User: The target is a DUF6894 domain-containing protein from Caulobacter.

Target sequence: MPRFHFEAQGSERFPDPEGVELRNLTAARREAARLAAALVRDYPEVFAEPRSWRMCILDDDGNTLEAQPFDALDLKPNANDD

Starting antibody Fv, with heavy (HC) and light (LC) chains each numbered sequentially: VH: QVQLVQSGAEVKKPGSSVKVSCKASGGSISGLIISWVRQAPGQGLEWMGWIYHNRGLENYAQKFQGRVIITADESSNTAYMELNSLKSEDTAVYYCAKIMFTIIGGRLDYLGNPLDIWGQGTMVTVSS VL: DIVLTQTPLSLPVSLGDQASISCRSSQSLVDSNGNNVLHWYLQKPGQSPKLLIYKASNRDSGVPDRFSGSGSGTDFTLKISRVEAEDLGVYFCSQTLQNHPITFGAGTKLELK

Structure prediction before any mutation:
């Protein structure tokens, strides 16, 4: 399975050196949304302005495949389809 | 992007003190872990201590214990390093730098991480 | 304190050469999570250090892939596959093992022959 890395970018850069093996980019988008939501929930003082933060999906070579604001990730898949 | 901007060069006499400032922009100083590292002319790097203001934590290298005071001020978004009882061997460039945070297992982590953003350095010269 | 010994201290090269720098630690740098907490920095004249490699083998953002880090435990290596002019300067290894003061190697000066 391909490996994806989830890097948060805003006032700082929080890389994900380990990454996680996921079936495809669709699975990676779902994981990006889950991670962004968890970070906002667990670290509200860091992510007080979620729209100023982006979740970046990188491949194992370090190429950025997608980057979306934290608040846009919750809306990217249709809420009814999730 | 977080940036760290330090105060200007200083010339000091032996026995005096120096207080170097490190102002953060693009992020809150109290949420950063700020280390102070010095470099004597033509020499290597020497870690002095760190502060994590939000957690009320600080740590000093044994060599500097009792002579160095590291503080942070939320209202000015500035960290400080004060070195007392200056000697000629304290002549160095003093850097502030922040510890990198990473995402590990869905959480933010800083343990074992490097210094990823450095201030520009402050030359402190101690001479009679 | 954990002592880091770099070799060589001076490394004269021609542009396009491969370069290899060693960092040896006085004790294991494997932390409780299994990570090798050994990092590499480049300092160019008149500049602050810049992070290149963290936790032995991870390139920081924007670092060219001609830089690679390897090793584990006590023995670590930084390699530059084809040296460019912008790579000249002093390379430091550093360790951040938990409950230890941060320490640095003495540096390796990469310079033209």
């Amino acid at each position: 399975m391909p490996r994806f890395h989830f890097e948060a970018q805003g006032s700082e850069r929080f890389p994900d050196p380990e990454g996680v093996e996921l079936r495809n980019l669709t699975a990676a988008r779902r994981e990006a949304a889950r991670l962004a939501a968890a970070l906002v929930r667990d670290y509200p003082e860091v992510f007080a302005e979620p729209r100023s933060w982006r979740m970046c999906i990188l491949d194992d070579d370090g190429n950025t495949l997608e980057a979306q604001p934290f608040d846009a990730l919750d809306l990217k898949p249709n809420a009814n389809d999730d | 992007q977080v940036q760290l901007v330090q105060s200007g060069a200083e010339v000091k006499k032996p026995g005096s003190s120096v207080k170097v400032s490190c102002k953060a922009s693009g992020g809150s100083i109290s949420g950063l872990i700020i280390s102070w590292v010095r470099q004597a002319p033509g020499q290597g790097l020497e870690w002095m201590g760190w502060i994590y203001h939000n957690r009320g934590l600080e740590n000093y290298a044994q060599k500097f214990q009792g002579r160095v005071i590291i503080t942070a001020d939320e209202s000015s978004n500035t960290a400080y390093m004060e070195l007392n009882s200056l000697k000629s061997e304290d002549t160095a460039v003093y850097y502030c730098a922040k510890i990198m945070f990473t995402i590990i297992g869905g959480r933010l982590d800083y343990l074992g991480n490097p210094l990823d953003i450095w201030g520009q350095g402050t030359m402190v010269t101690v001479s009679s | 304190d954990i002592v880091l010994t770099q070799t060589p201290l001076s490394l004269p090269v021609s542009l396009g050469d491969q370069a290899s720098i060693s960092c040896r630690s006085s004790q294991s740098l494997v932390d409780s999570n299994g990570n090798n907490v050994l990092h590499w920095y480049l300092q160019k004249p008149g500049q602050s250090p810049k992070l290149l490699i963290y936790k032995a083998s991870n390139r920081d953002s924007g670092v060219p892939d001609r830089f690679s880090g390897s090793g584990s435990g006590t023995d670590f290596t930084l390699k530059i596959s084809r040296v460019e002019a912008e790579d000249l300067g002093v390379y430091f290894c550093s360790q951040t093992l938990q409950n230890h003061p941060i320490t640095f190697g003495a540096g390796t000066k990469l310079e033209l022959k």

Model: All structures and binding effects discussed here are predicted by computation rather than measured.

User: What does LC D60Y, in CDR-L2, do?

Model: Predicted binding is weaker, so the starting design remains the reference. LC D60 forms a salt bridge with target R13, whereas tyrosine finds no stable partner. Losing that charge pair probably explains the decline.

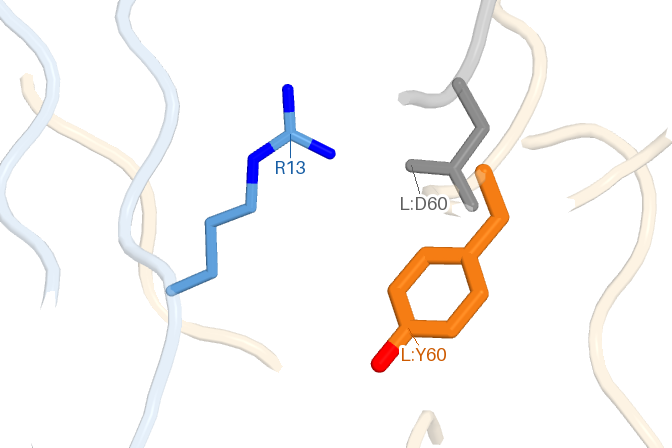
LC D60Y near target R13, with the old side chain gray, the new one orange and the target blue. Here and below, any dashes link polar atoms that lie close in one sampled model; a bond that most other predictions lack is treated as absent in the text.

User: What about HC R107F in CDR-H3 with LC Y54R in the framework?

Model: The modelled interface deteriorates sharply. In the reference, HC R107 grazes target Y43 and the LC Y54 ring rests on target P17. The mutant cannot be placed reliably on the target, so its contacts are unknown and neither swap can be singled out.

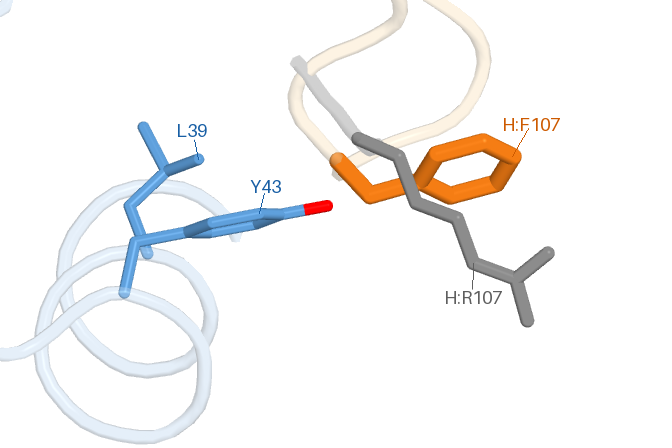
HC R107F with target L39 and Y43.

User: How does HC G106P, in CDR-H3, fare?

Model: Predicted affinity is essentially unchanged, and glycine stays. Glycine skims target L35 and L39, and proline extends this faint contact to A38, D42 and Y43. Nearby, HC I103 trades target L35 for A8. The loop seems to accept a more rigid residue without profiting from it.

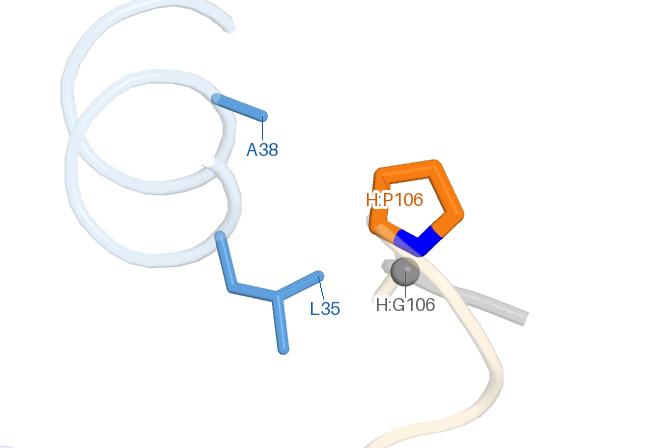
HC G106P with target L35 and A38.

User: And HC M100I/T102F, in the same loop?

Model: The pair is computed to be unfavorable and is dropped. HC I100 still meets target P15, and HC F102 still meets P15 and P17, but LC S61 loses its contact with target R13. The new branching or bulk may fit this proline-rich stretch less well, though the two effects cannot be separated.

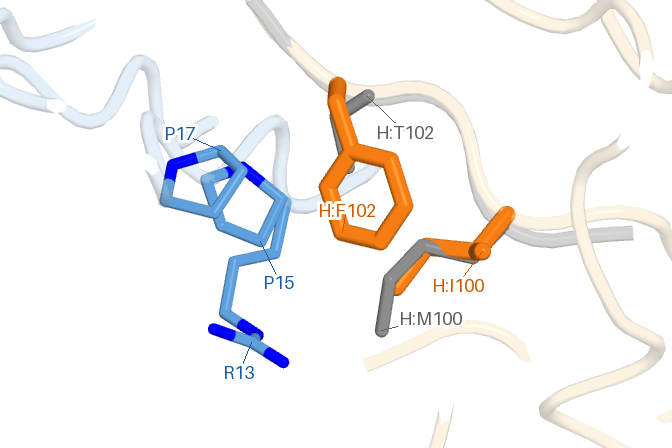
HC M100I/T102F with target R13, P15 and P17.

User: What happens with HC G27E/T102S, in CDR-H1 and CDR-H3?

Model: Predicted binding is much weaker. In the reference, HC G27 lies at the edge of target S11 and HC T102 sits against target P15 and P17. The mutant has no dependable bound structure. Glutamate might repel target E12, and serine lacks threonine's methyl group for packing, but both explanations are conjecture.

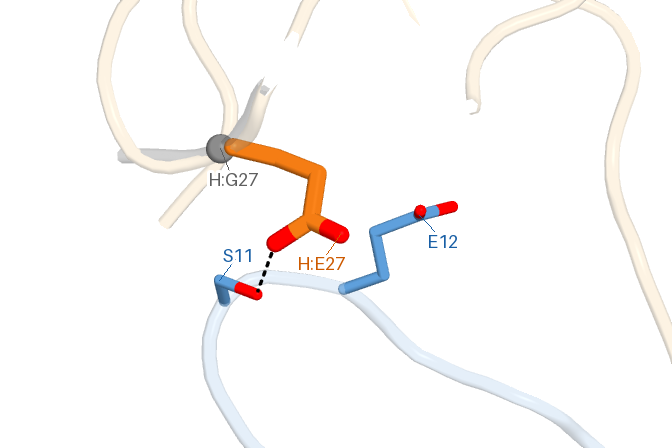
HC G27E with target S11 and E12.

User: What if HC L108F in CDR-H3 is paired with LC Y54D?

Model: Predicted affinity decreases steeply. HC L108 normally nestles among target F14, L39, Y43, V46 and F47, with a backbone hydrogen bond to Y43. Phenylalanine could crowd that hydrophobic patch, while aspartate removes the ring lying on target P17. The mutant's placement is too uncertain to tell which matters.

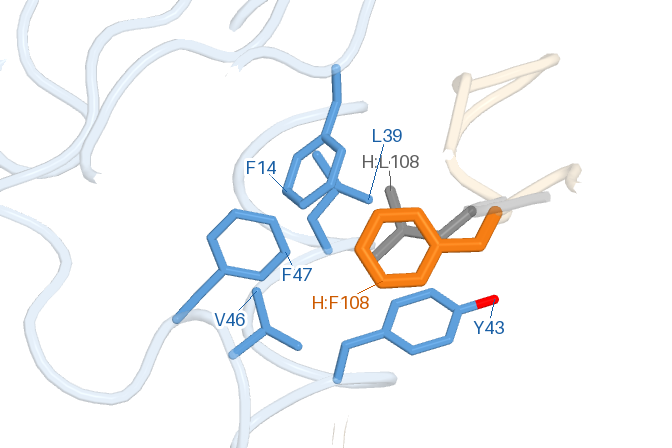
HC L108F with target F14, L39, Y43, V46 and F47.

User: What does HC G31N do in CDR-H1?

Model: The modelled interface improves, and this mutant becomes the reference. Glycine has no lasting contact, while asparagine hydrogen-bonds to the backbone of target E45 and leans on V46. A short amide appears well suited to reaching that backbone, outweighing a lost contact between HC V2 and target E12.

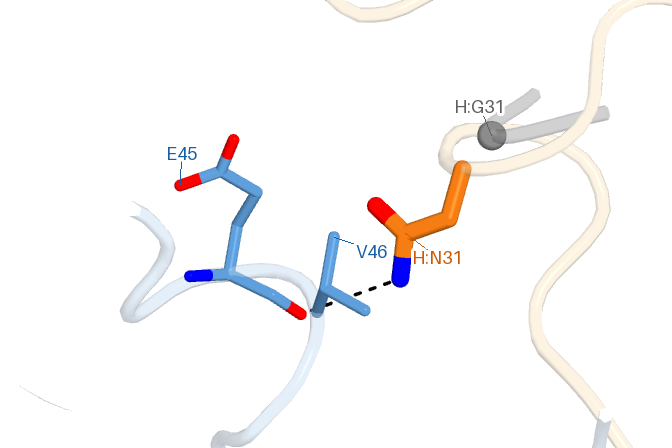
HC G31N with target E45 and V46.

User: How about HC R107K with LC S61N in CDR-L2?

Model: Predicted binding stays about level, so neither is kept. HC R107 only brushes target D42 and Y43, while lysine forms a salt bridge with D42. LC N61 meets target R13 as serine does, and HC N31 adds packing against target E45. The new charge pair may do little more than repay the cost of shedding water.

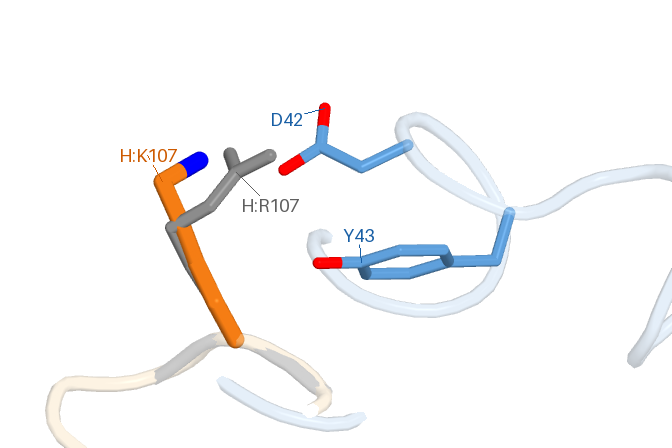
HC R107K with target D42 and Y43.

User: And HC G27D alone?

Model: This swap is computed to be strongly unfavorable. In place of glycine's glancing contact with target S11, aspartate puts a negative charge close to target E12. HC L32 also loses its packing on that glutamate, although HC V2 regains its own. Repulsion is the likely cause, which also fits the mutant containing HC G27E.

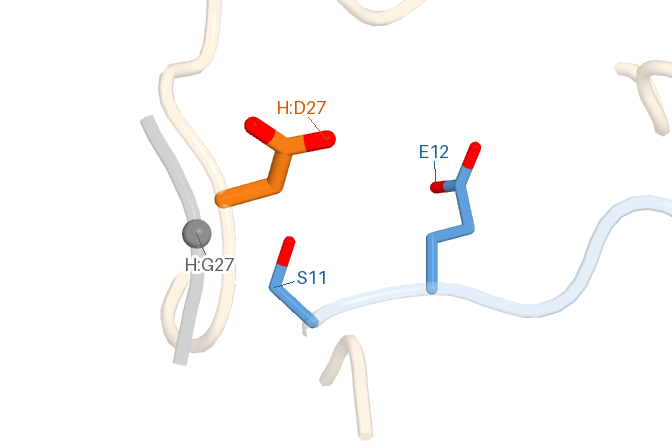
HC G27D with target S11 and E12.

User: What comes of HC L32W/H53K, in CDR-H1 and CDR-H2?

Model: Predicted affinity increases, and both swaps join HC G31N in the reference. Tryptophan keeps leucine's packing on target E12 and adds a hydrogen bond, which its ring NH can donate. HC V2 also meets E12, and the HC G26 backbone bonds to target S11. In exchange, HC N31 loses its hydrogen bond to target E45, and HC K98 loses its salt bridge and packing with target E12. Neither residue at HC 53 makes a stable contact, so tryptophan is the more visible candidate, but its effect is not isolated.

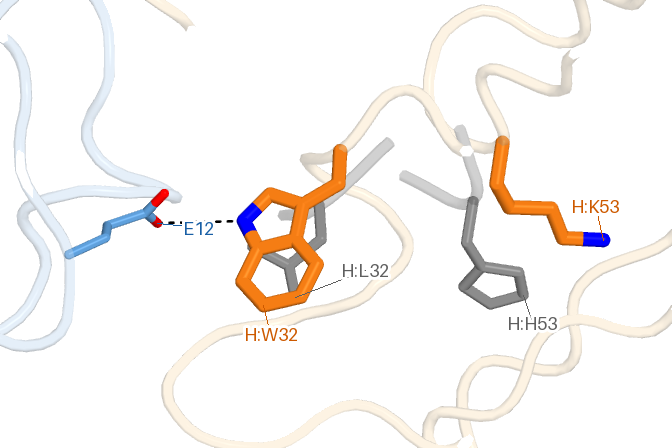
HC L32W/H53K with target E12.

User: What about HC I103L in CDR-H3?

Model: Predicted binding is stronger, and the swap is carried forward. The backbone hydrogen bond with target P15 persists, while the side chain moves from target F14 to F6, L39 and M55. The two residues are the same size, so shape is the probable reason: leucine branches farther from the backbone and seems to reach this hydrophobic cluster more easily.

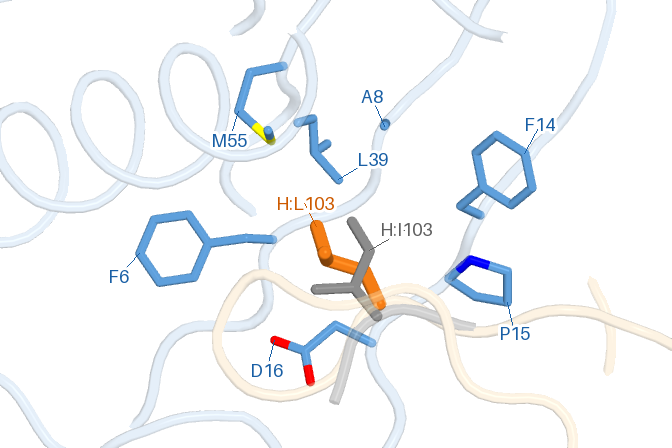
HC I103L with target F6, A8, F14, P15, D16, L39 and M55.

User: How does HC G27Y/F101Y, in CDR-H1 and CDR-H3, compare?

Model: The modelled interface deteriorates, and the reference stands. HC Y27 only skims target E12, as glycine now does, and HC Y101 keeps the contact with target F14. HC W32 even gains target F14 and V46, and HC K98 recovers its salt bridge. The contacts do not explain this loss.

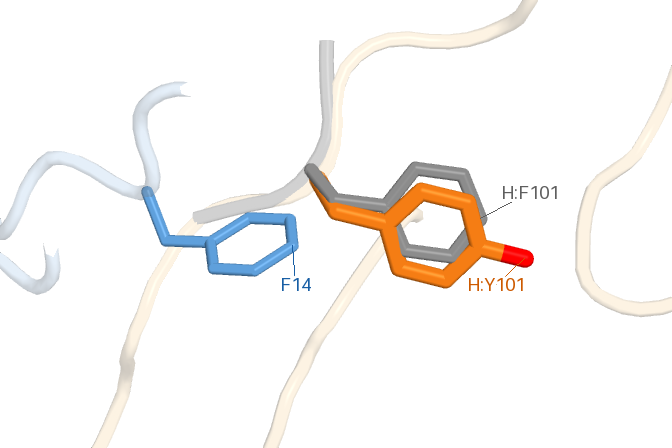
HC F101Y with target F14.

User: And HC K98F, at the base of CDR-H3?

Model: Predicted affinity decreases greatly. Lysine is only marginally in contact with target E12 in the reference, and phenylalanine holds no contact. So small a change hardly accounts for the result. The positive charge may matter near E12 even without a salt bridge, or lysine may support the loop's shape.

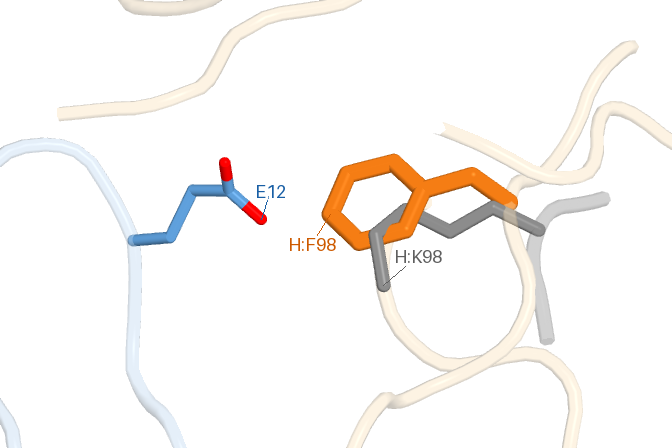
HC K98F with target E12.

User: What does HC F101W/L108P do?

Model: It is computed to be highly unfavorable. HC W101 still lies against target F14. Proline keeps target L39 and Y43 but gives up F14, F47 and the backbone hydrogen bond to Y43, consistent with its missing backbone NH. HC L103 also slips from target F6 and M55 to F14. Polar links gained by HC V2 and K98, to target S11 and E12, apparently cannot offset the disturbed packing, though either swap may contribute.

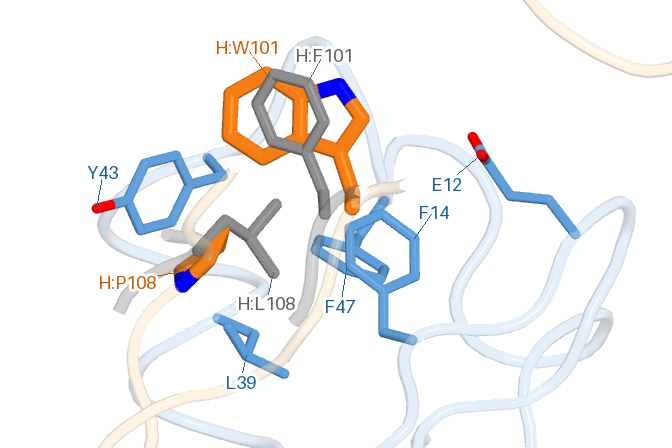
HC F101W/L108P with target E12, F14, L39, Y43 and F47.

User: What about HC R107W by itself?

Model: Predicted binding weakens. Both arginine and tryptophan merely graze target Y43, so the contacts offer no clear cause. Since the mutant with lysine here holds level, a flexible, positive side chain may suit the area near target D42 better than an aromatic one.

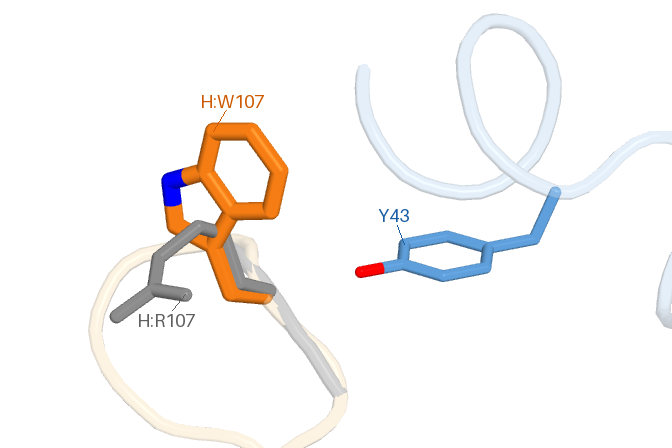
HC R107W with target Y43.

User: How does HC G27S fare with LC N58H in CDR-L2?

Model: The pair is computed to be roughly neutral and is not kept. Serine turns a faint contact with target E12 into a hydrogen bond, and histidine settles against target P17, which asparagine hardly reaches. A small, uncharged residue seems acceptable at HC 27, but the added contacts bring no clear benefit.

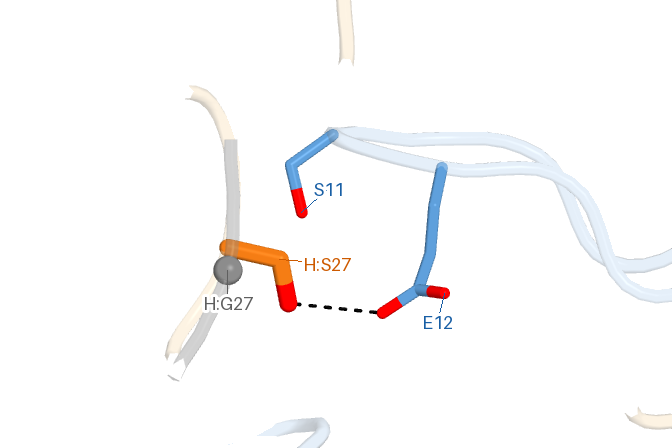
HC G27S with target S11 and E12.

User: And HC R107W together with LC Y54D?

Model: The modelled interface deteriorates severely. HC W107 now rests on target Y43, but LC D54 loses tyrosine's contact with target P17. HC I104 also lets go of target E18, and LC D60 and S61 both lose target R13. Because HC R107W alone costs less, LC Y54D probably adds the damage, perhaps by removing a ring that steadies the neighboring contacts.

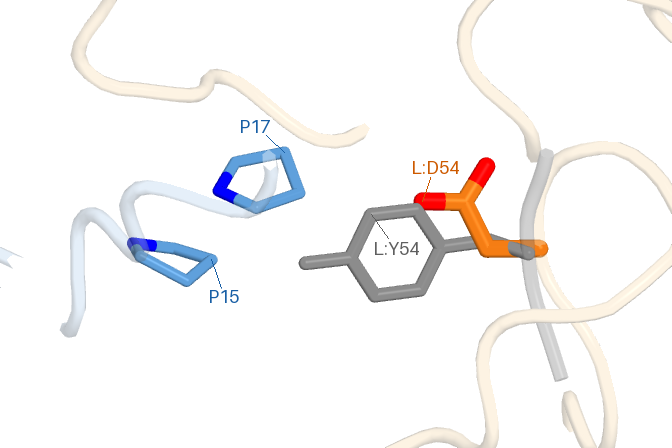
LC Y54D with target P15 and P17.

User: What happens with HC W32K?

Model: Predicted affinity hardly moves, and tryptophan stays. A salt bridge to target E12 replaces tryptophan's hydrogen bond and packing, while HC G26 loses its bond to target S11 and LC S61 parts from target R13. This suggests that a polar partner for E12 can serve here with or without an aromatic ring.

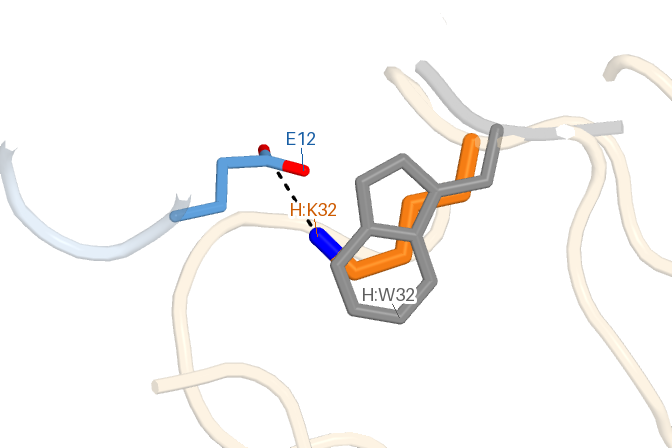
HC W32K with target E12.

User: Which design comes out best overall?

Model: It is HC G31N/L32W/H53K/I103L with the LC unchanged. Its predicted binding is much stronger than that of the starting design, and its interface is modelled with confidence.

Its sequence: VH: QVQLVQSGAEVKKPGSSVKVSCKASGGSISNWIISWVRQAPGQGLEWMGWIYKNRGLENYAQKFQGRVIITADESSNTAYMELNSLKSEDTAVYYCAKIMFTLIGGRLDYLGNPLDIWGQGTMVTVSS VL: DIVLTQTPLSLPVSLGDQASISCRSSQSLVDSNGNNVLHWYLQKPGQSPKLLIYKASNRDSGVPDRFSGSGSGTDFTLKISRVEAEDLGVYFCSQTLQNHPITFGAGTKLELK

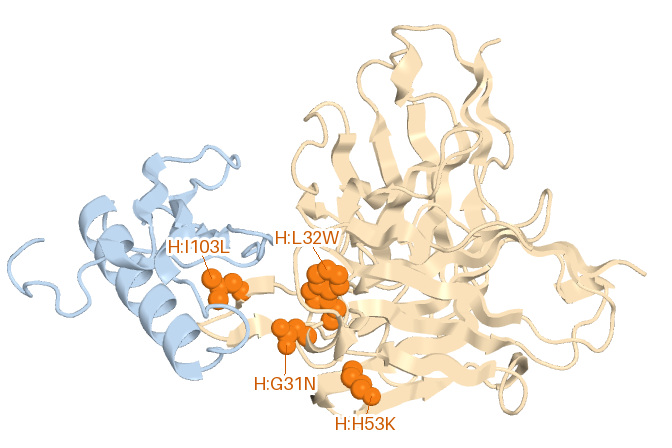
The whole final complex, with the target pale blue, the binder pale orange and the side chains that differ from the start as orange spheres.

User: What does this target want from a binder?

Model: The predictions favor a hydrophobic CDR-H3 of closely matched shape. Leucine at HC 103 reaches target F6, L39 and M55 while its backbone bonds to P15, and leucine at HC 108 covers target F14, L39, Y43 and F47. HC F101, T102 and I104 line the target stretch from F14 to E18. Mutants altering HC 101, 102 or 108 all lose predicted affinity, although each carries a second swap.

Around target E12, they favor hydrogen-bond donors and positive charge: tryptophan or lysine at HC 32 and lysine at HC 98, with a small, neutral residue at HC 27. Asparagine is preferred to glycine at HC 31, though its hydrogen bond does not persist in the final model. On the LC, they favor the Y54 ring against target P17 and the D60 carboxylate opposite target R13.

The models argue against acidic residues at HC 27, charged replacements for LC Y54, and aromatic residues at HC 98, HC 107 or LC 60.